# Mutating a nanobody against a DUF4186 protein

Target, the DUF4186 domain-containing protein of Methanococcus maripaludis: MDISDYKKYKEIYKKLMKSEFRAKFQLNNQDKEYIKNKGINKIQNHAFEFLNTRIKPGFIKNDGKQTPMKGHPVFIAQHATATCCRGCIQKWHKFPKNKELTDEEVEYLVGLVMFWINIQMMD

Starting nanobody, numbered sequentially rather than by an antibody scheme: EVQLVESGGGLVQPGRSLTLSCAASGFTPGSNVWGWYRQAPGKQRELVAAIIMFRPSYADSVKGRFTISRDNAKNSIYLQMNSLRPEDTALYYCAADNPKRGKDYWGQGTQVTVSS

Structure prediction before any mutation:
């Protein structure tokens, strides 16, 4: 993550936290223990896998249902950061739906997911 | 209450090295951004180097010459500045950001002057 990307994540994080729906998501103790046990690099790899398979495609049959509401910490982070579906990504991050995401766009979204997770692991 | 205290600035000749130190008191900035900004006279403050979510990041103008490091036991970060140039002359600030707490923390600054 470079300095310019961090500034972008900080700005969008502040906007996301103004949404009552987005601000309600948080990791519980079980989620945090899972992340500690797997390690942050493994969690990032899971985030890449989930976004590349569930989010990146230009057509998604049931857009809005491809990211579970709980289970893996990345899923929770995706809902908190509006990276959970293509409609949310277009609204919040301005990447058009109905078009496959580029590798750079996926990297940006994974970085935002990991930014949110990192803030949750503070304290 | 968090306090950041810089040290290690001074006057050096071009091509020489300096090490800047920043010690934190209060709470550890943890896994947020913790790093160095600089401001030359008449210019805007710019980010030089930072630890961002456990990884160092550098401005293009200092890559390969400057190295940031962190010592958690001493609650400190360091900036090793090699091959110093006159354009590196600036007031260097240690800063930490915590977006969760909505606060930025700044040191008082340490002057680095690179001149013959």

All structures and outcomes here were predicted, and none was tested experimentally.

## Step 1: isoleucine 52 to lysine, methionine 53 to valine, proline 99 to methionine

Relative to the starting nanobody, predicted binding deteriorated. Binder Ile52 had touched target Met1, Ile3 and Tyr6, while binder Met53 and Pro99 both met target Phe115. The variant could not be placed reliably; a charge in this largely hydrophobic patch was one possible cause.

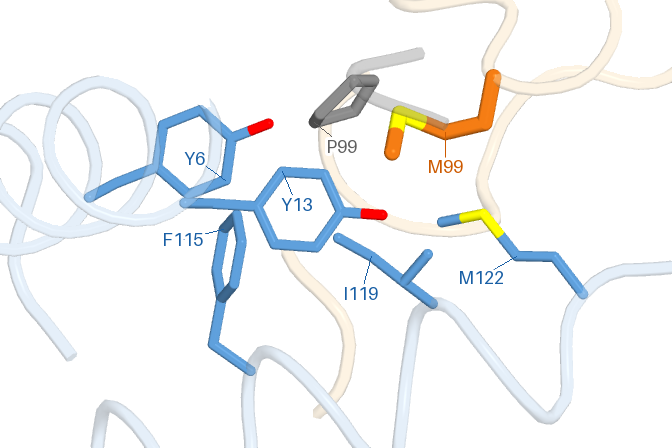
Proline 99 to methionine, overlaid on the earlier pose, with the old side chain gray, the new orange, and target residues including Tyr13 and Phe115 blue. The close-ups each come from a single predicted structure, whose polar contacts are dashed; a bond that most other predictions lack is treated as absent in the text.

## Step 2: proline 99 to leucine, lysine 100 to arginine

Once mutated, the binder was predicted to bind about as before. Its Leu99 added target Tyr6 and Lys10 to proline's contacts, and its Arg100 formed a salt bridge with target Asp123. Binder Met53 lost target Met1 and Met114, perhaps offsetting those gains. Neither mutation was kept.

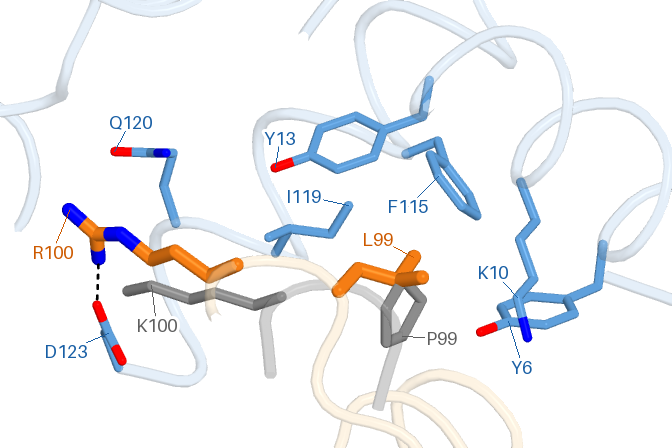
Proline 99 to leucine and lysine 100 to arginine, near target Tyr13, Phe115 and Asp123.

## Step 3: serine 57 to histidine, aspartate 97 to leucine, arginine 101 to lysine

With these mutations, the binder's modelled grip was worse. Its Asp97 had hydrogen-bonded to target Tyr6 and paired with target Lys10. Leucine could do neither, which may explain why no dependable pose emerged.

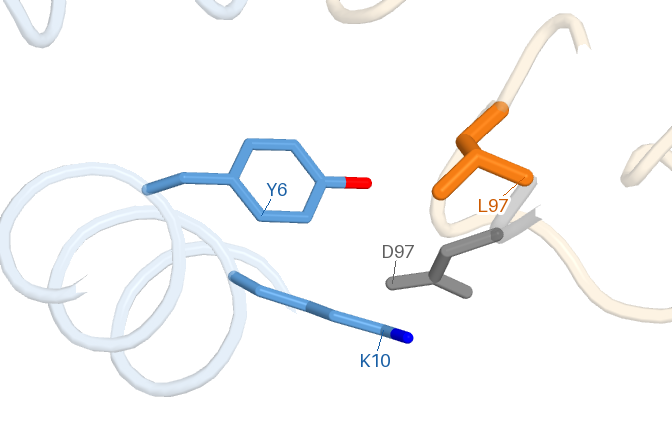
Aspartate 97 to leucine, near target Tyr6 and Lys10.

## Step 4: methionine 53 to tryptophan, lysine 100 to phenylalanine, arginine 101 to asparagine

These CDR2 and CDR3 mutations weakened predicted binding. Binder Met53 had rested against target Met1, Met114, Phe115 and Asn118. Tryptophan may have been too bulky there, although the new arrangement was too uncertain to tell.

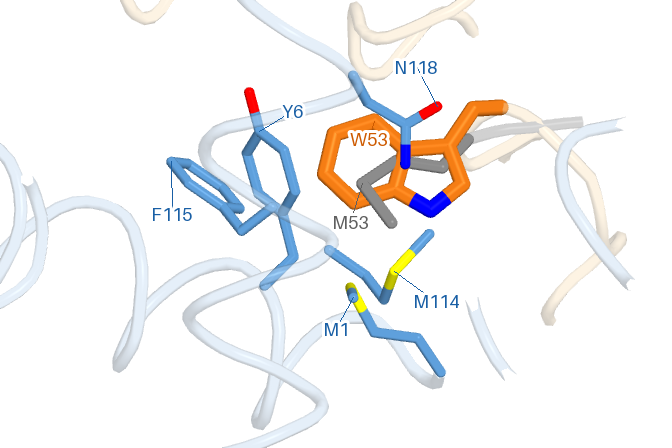
Methionine 53 to tryptophan, near target Met1, Phe115 and Asn118.

## Step 5: asparagine 32 to isoleucine, aspartate 97 to glutamine, lysine 100 to tyrosine

Predicted binding after these mutations: reduced. No trustworthy pose remained. Glutamine at binder position 97 could still form hydrogen bonds, but lacked the charge that had complemented target Lys10, a plausible contributor.

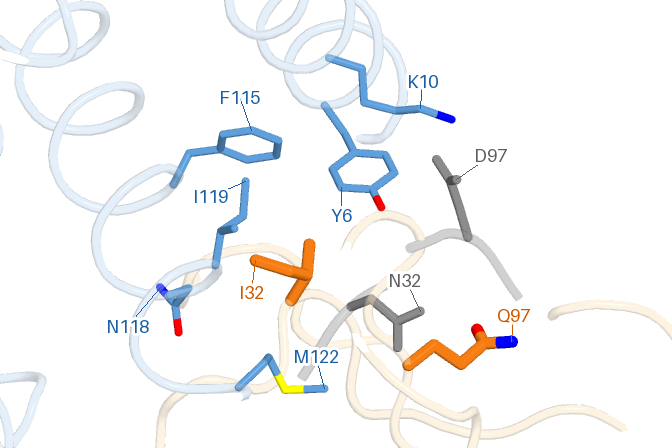
Asparagine 32 to isoleucine and aspartate 97 to glutamine, near target Tyr6, Lys10 and Met122.

## Step 6: arginine 55 to threonine, tyrosine 58 to arginine, lysine 100 to tyrosine

Next to the running best, still the starting nanobody, this variant was predicted to bind worse. Of the three binder residues, only Lys100 had made substantial contact, with target Ile119. The variant's placement was unresolved, as was the cause.

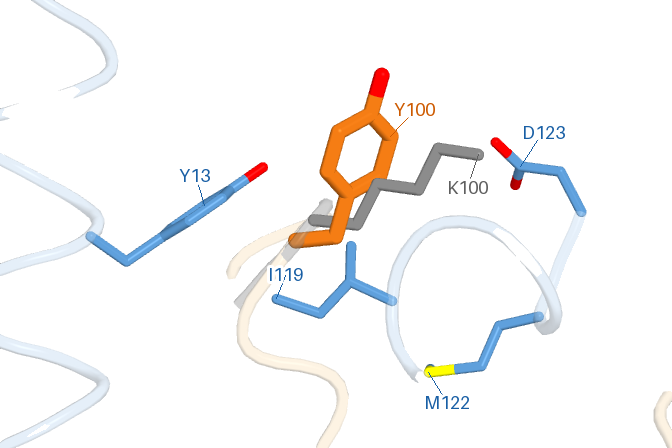
Lysine 100 to tyrosine, near target Ile119 and Asp123.

## Step 7: glycine 30 to serine, valine 33 to isoleucine, aspartate 97 to glutamate

Relative to the running best, predicted binding improved, and all three mutations were carried forward. Binder Glu97 kept the bonds to target Tyr6 and Lys10 with a longer side chain. Binder Ile33 reached target Met122 as well as Tyr6, while binder Ser30 made no lasting contact.

The pose shifted, and binder Ser57 gained a hydrogen bond to the backbone of target Met1. Longer reach with unchanged chemistry may have helped, but no mutation was isolated.

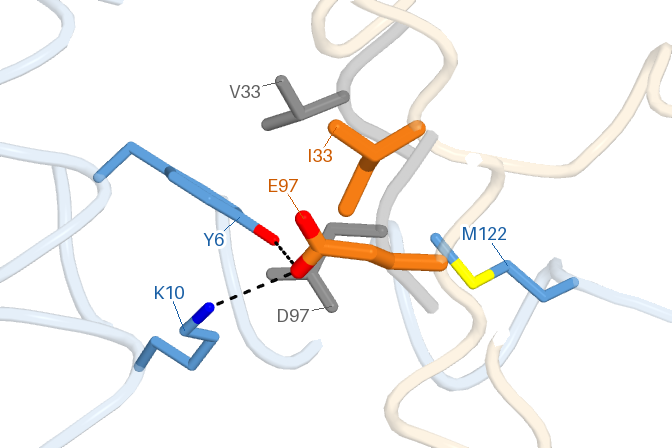
Aspartate 97 to glutamate and valine 33 to isoleucine, near target Tyr6, Lys10 and Met122.

## Step 8: serine 31 to asparagine, asparagine 98 to aspartate

Once these were introduced, the binder was expected to bind more loosely. Both original residues had only grazed target Met122 and Asp123. The cost may have been indirect: binder Ile33 lost target Met122, and binder Leu47 lost target Tyr6.

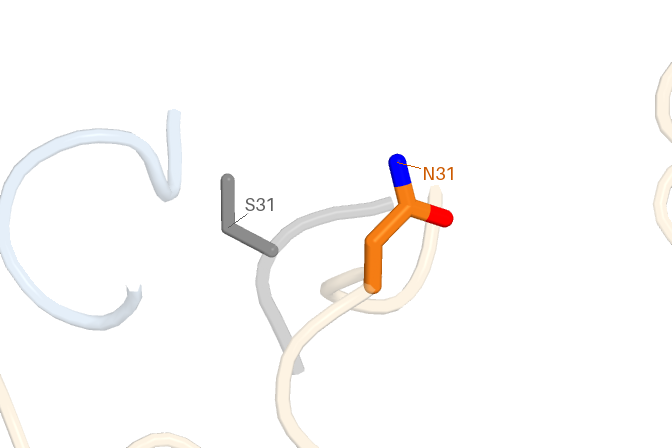
Serine 31 to asparagine, with the old binder overlaid on the new pose and no target residue close enough to draw.

## Step 9: asparagine 98 to leucine, lysine 100 to valine

With this pair, the modelled grip was far worse. Binder Lys100 had lain against target Ile119 and Met122, hydrogen-bonding to the latter's backbone. Valine's side chain offered neither that reach nor a donor, possibly why no credible pose was found.

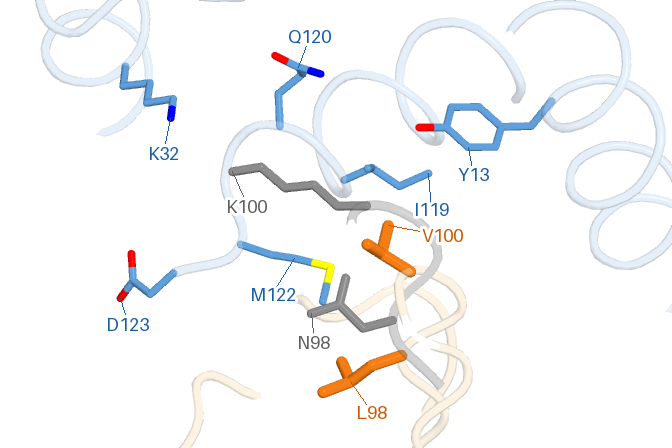
Lysine 100 to valine and asparagine 98 to leucine, near target Ile119, Met122 and Asp123.

## Step 10: tyrosine 58 to phenylalanine, glutamate 97 to leucine

These two losses of polar groups greatly weakened predicted binding. The pose became indeterminate. Binder Tyr58 had scarcely met the target, so removing the carboxylate that held target Tyr6 and Lys10 seemed the likelier cause.

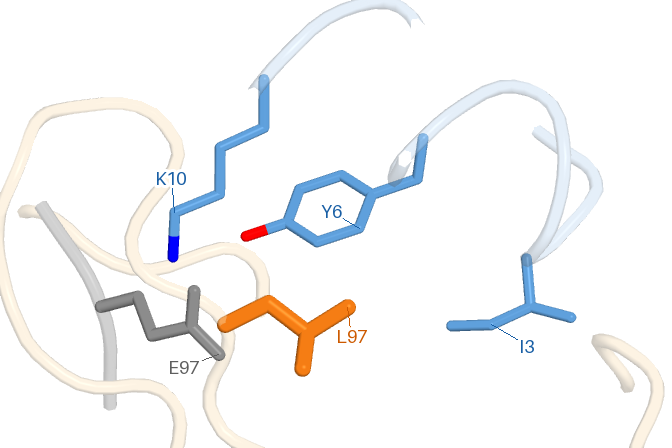
Glutamate 97 to leucine, near target Tyr6 and Lys10.

## Step 11: methionine 53 to arginine, arginine 55 to serine, proline 99 to leucine

Predicted binding after these mutations: improved, making this the running best. In a shifted pose, binder Arg53 hydrogen-bonded to target Asn118 and lay along Met121 and Met122. Binder Leu99 met target Lys10, Tyr13 and Phe115, while binder Ser55 stayed peripheral.

Binder Lys100 also no longer sat near the like charge of target Lys32. Leucine 99 had brought no net gain in step 2, so any benefit probably depended on its neighbours.

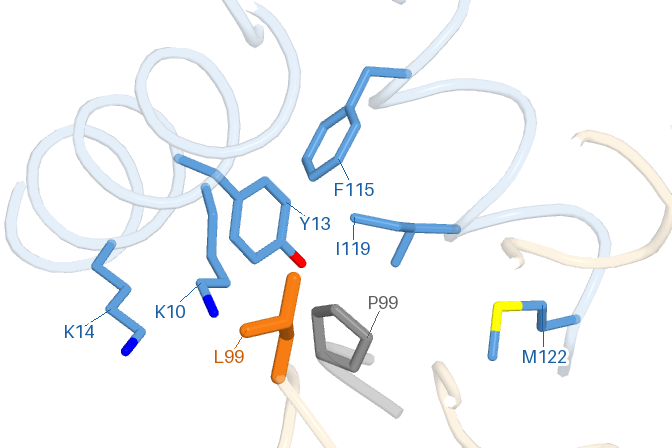
Proline 99 to leucine, near target Lys10, Tyr13 and Phe115.

## Step 12: isoleucine 33 to tryptophan, serine 57 to leucine, alanine 59 to tryptophan

Next to the running best, this variant was predicted to bind far worse. The old side chains had sat by target Tyr6, Met1 and Ile3, respectively. All three grew, suggesting crowding, though there was no reliable pose to inspect.

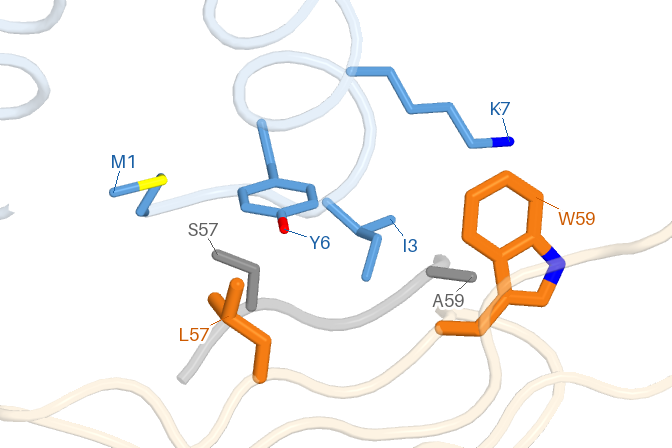
Serine 57 to leucine and alanine 59 to tryptophan, near target Met1 and Ile3.

## Step 13: proline 56 to serine, serine 57 to asparagine, tyrosine 58 to asparagine

Relative to the running best, computed binding deteriorated. Binder Asn57 preserved the hydrogen bond to target Met1, but binder position 58 lost its backbone-to-backbone bond with target Ile3. Removing the rigid proline may also have loosened this stretch.

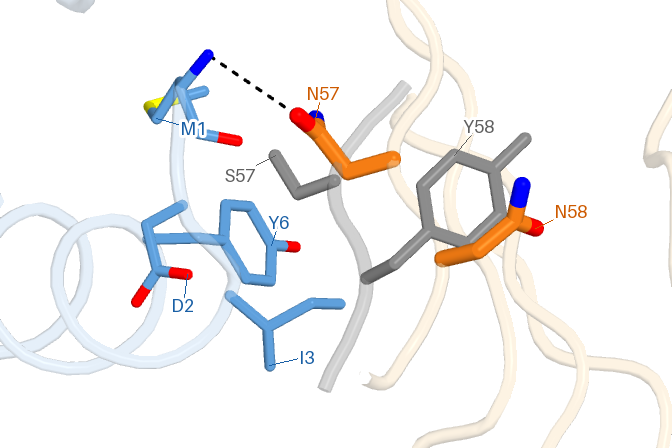
Serine 57 to asparagine and tyrosine 58 to asparagine, near target Met1 and Ile3.

## Step 14: asparagine 32 to tyrosine, tyrosine 58 to isoleucine, lysine 100 to serine

Once altered, the binder was predicted to bind much as before, and the running best stood. The salt bridge to target Asp123 and the backbone bond to target Ile3 both disappeared, suggesting that neither was essential.

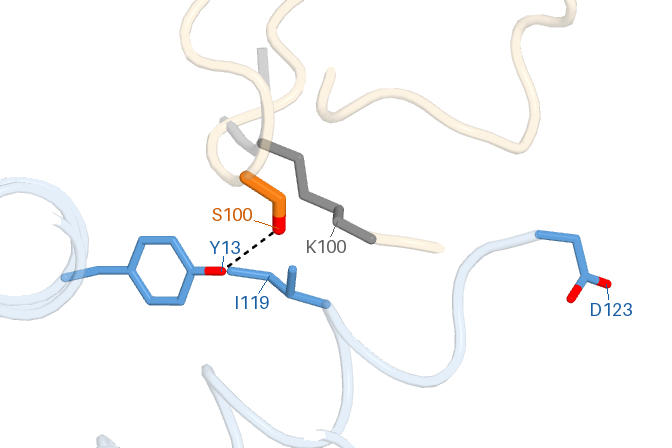
Lysine 100 to serine, near target Tyr13 and Asp123.

## Step 15: tryptophan 34 to methionine, isoleucine 52 to leucine, lysine 100 to arginine

With these mutations, the modelled grip was about the same, and none was kept. Binder Leu52 retained target Tyr6, Phe115 and Asn118, and binder Arg100 still paired with target Asp123, consistent with conserved chemistry. Binder position 34 stayed outside the interface.

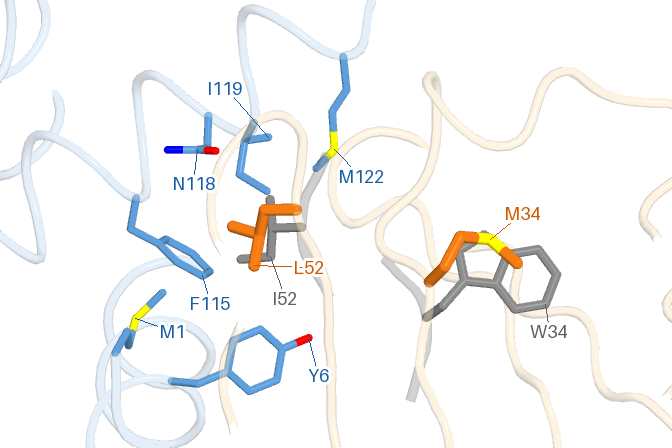
Isoleucine 52 to leucine and tryptophan 34 to methionine, with target Tyr6, Phe115 and Asn118.

## Step 16: serine 30 to tryptophan, isoleucine 52 to phenylalanine, serine 57 to tyrosine

Three new aromatics in the binder weakened predicted binding. Its Phe52 gained target Ile119 and Met122 but left Tyr6, and its Tyr57 lost serine's hydrogen bond to target Met1. Binder Lys100 again approached target Lys32, possibly adding repulsion.

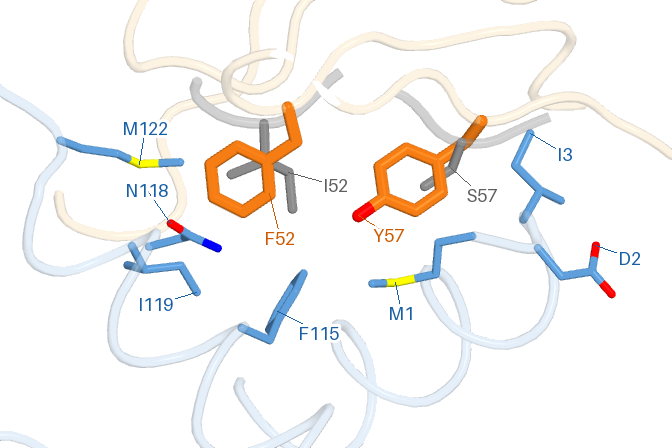
Isoleucine 52 to phenylalanine and serine 57 to tyrosine, near target Met1, Ile3 and Phe115.

## Step 17: isoleucine 52 to leucine, arginine 53 to leucine, alanine 59 to threonine

Predicted binding after these mutations: reduced. Binder Leu53 touched target Asn118 without arginine's hydrogen bond and no longer reached Met121 or Met122. Binder Leu52, tolerated earlier, now lost target Phe115 and Asn118. Thinner coverage of that helix may have been responsible.

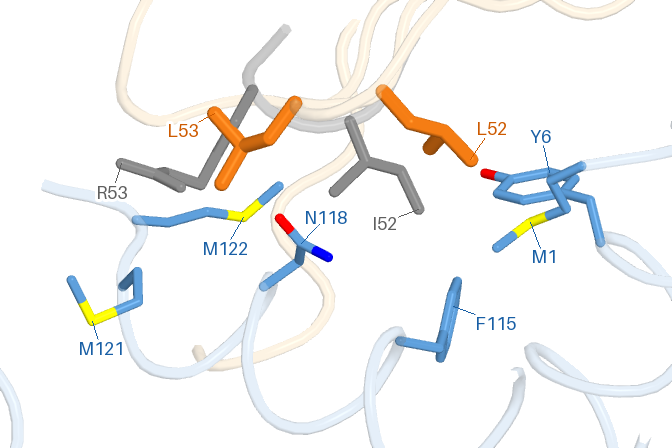
Isoleucine 52 to leucine and arginine 53 to leucine, near target Tyr6, Asn118 and Met122.

## Step 18: isoleucine 52 to threonine, serine 57 to glycine, glutamate 97 to lysine

Next to the running best, this variant was predicted to bind far worse. It had no well-defined pose. Reversing the charge facing target Lys10 probably turned attraction into repulsion, and the two smaller residues offered less packing surface.

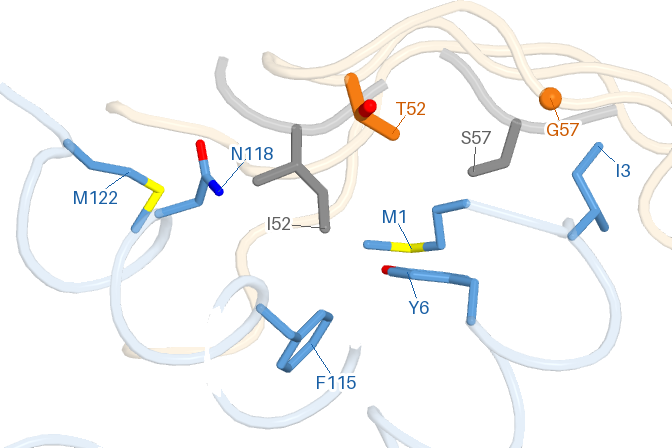
Isoleucine 52 to threonine and serine 57 to glycine, near target Met1, Tyr6 and Phe115.

## Step 19: arginine 53 to phenylalanine, serine 57 to alanine

Relative to the running best, predicted binding improved greatly, and both mutations were kept. Binder Phe53 settled among target Met1, Phe115, Asn118 and Ile119, and binder Ala57 met target Asp2.

Both old residues' hydrogen bonds vanished, while binder Glu97 recovered its bond to target Tyr6, lost in step 11. The ring plausibly suited this mostly hydrophobic patch, although its contribution could not be separated from alanine's.

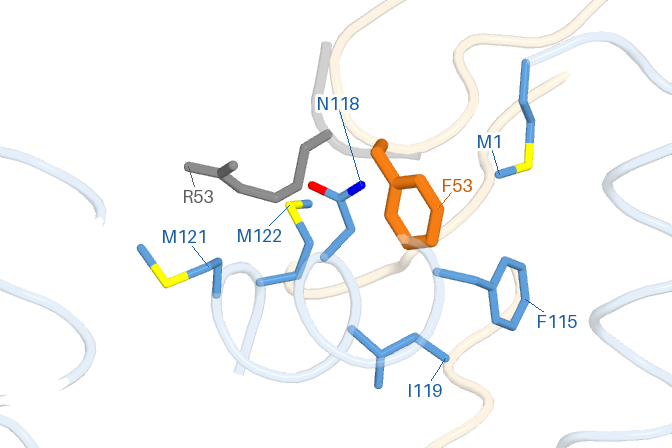
Arginine 53 to phenylalanine, near target Met1, Phe115, Asn118 and Ile119.

## The resulting design

Step 19 gave the overall best design, predicted to bind far better than the start, with moderate confidence in its interface.

Final sequence: EVQLVESGGGLVQPGRSLTLSCAASGFTPSSNIWGWYRQAPGKQRELVAAIIFFSPAYADSVKGRFTISRDNAKNSIYLQMNSLRPEDTALYYCAAENLKRGKDYWGQGTQVTVSS

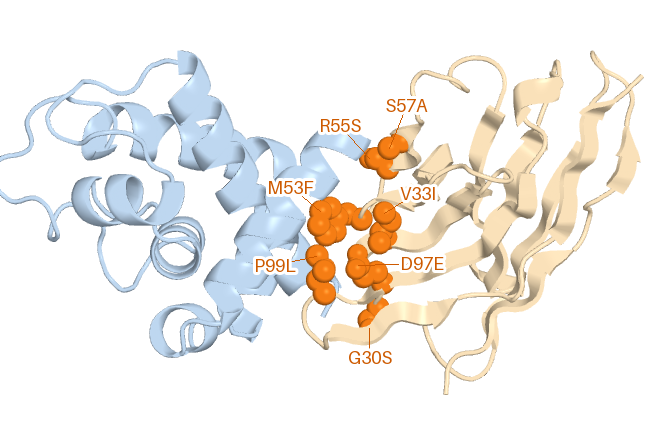
The final complex, with the target pale blue, the binder pale orange and side chains differing from the start as orange spheres.

## What the predictions favored

The clearest preference was for an acid at binder position 97, facing target Lys10 and Tyr6. Every variant with leucine, glutamine or lysine there fared worse, though always alongside other mutations.

Around it, the predictions favored hydrophobic packing: binder Ile33 and Ile52 on target Tyr6, binder Phe53 among target Met1, Phe115 and Ile119, and binder Leu99 against target Tyr13 and Phe115. Binder position 57 did best with small alanine or serine. Position 100 tolerated lysine, arginine or serine, so its salt bridge appeared optional.

Besides losing the acid, the combinations tried argued against aromatics or valine at binder position 100, polar residues or phenylalanine at 52, glycine or larger side chains at 57, and tryptophan at 33 or 53.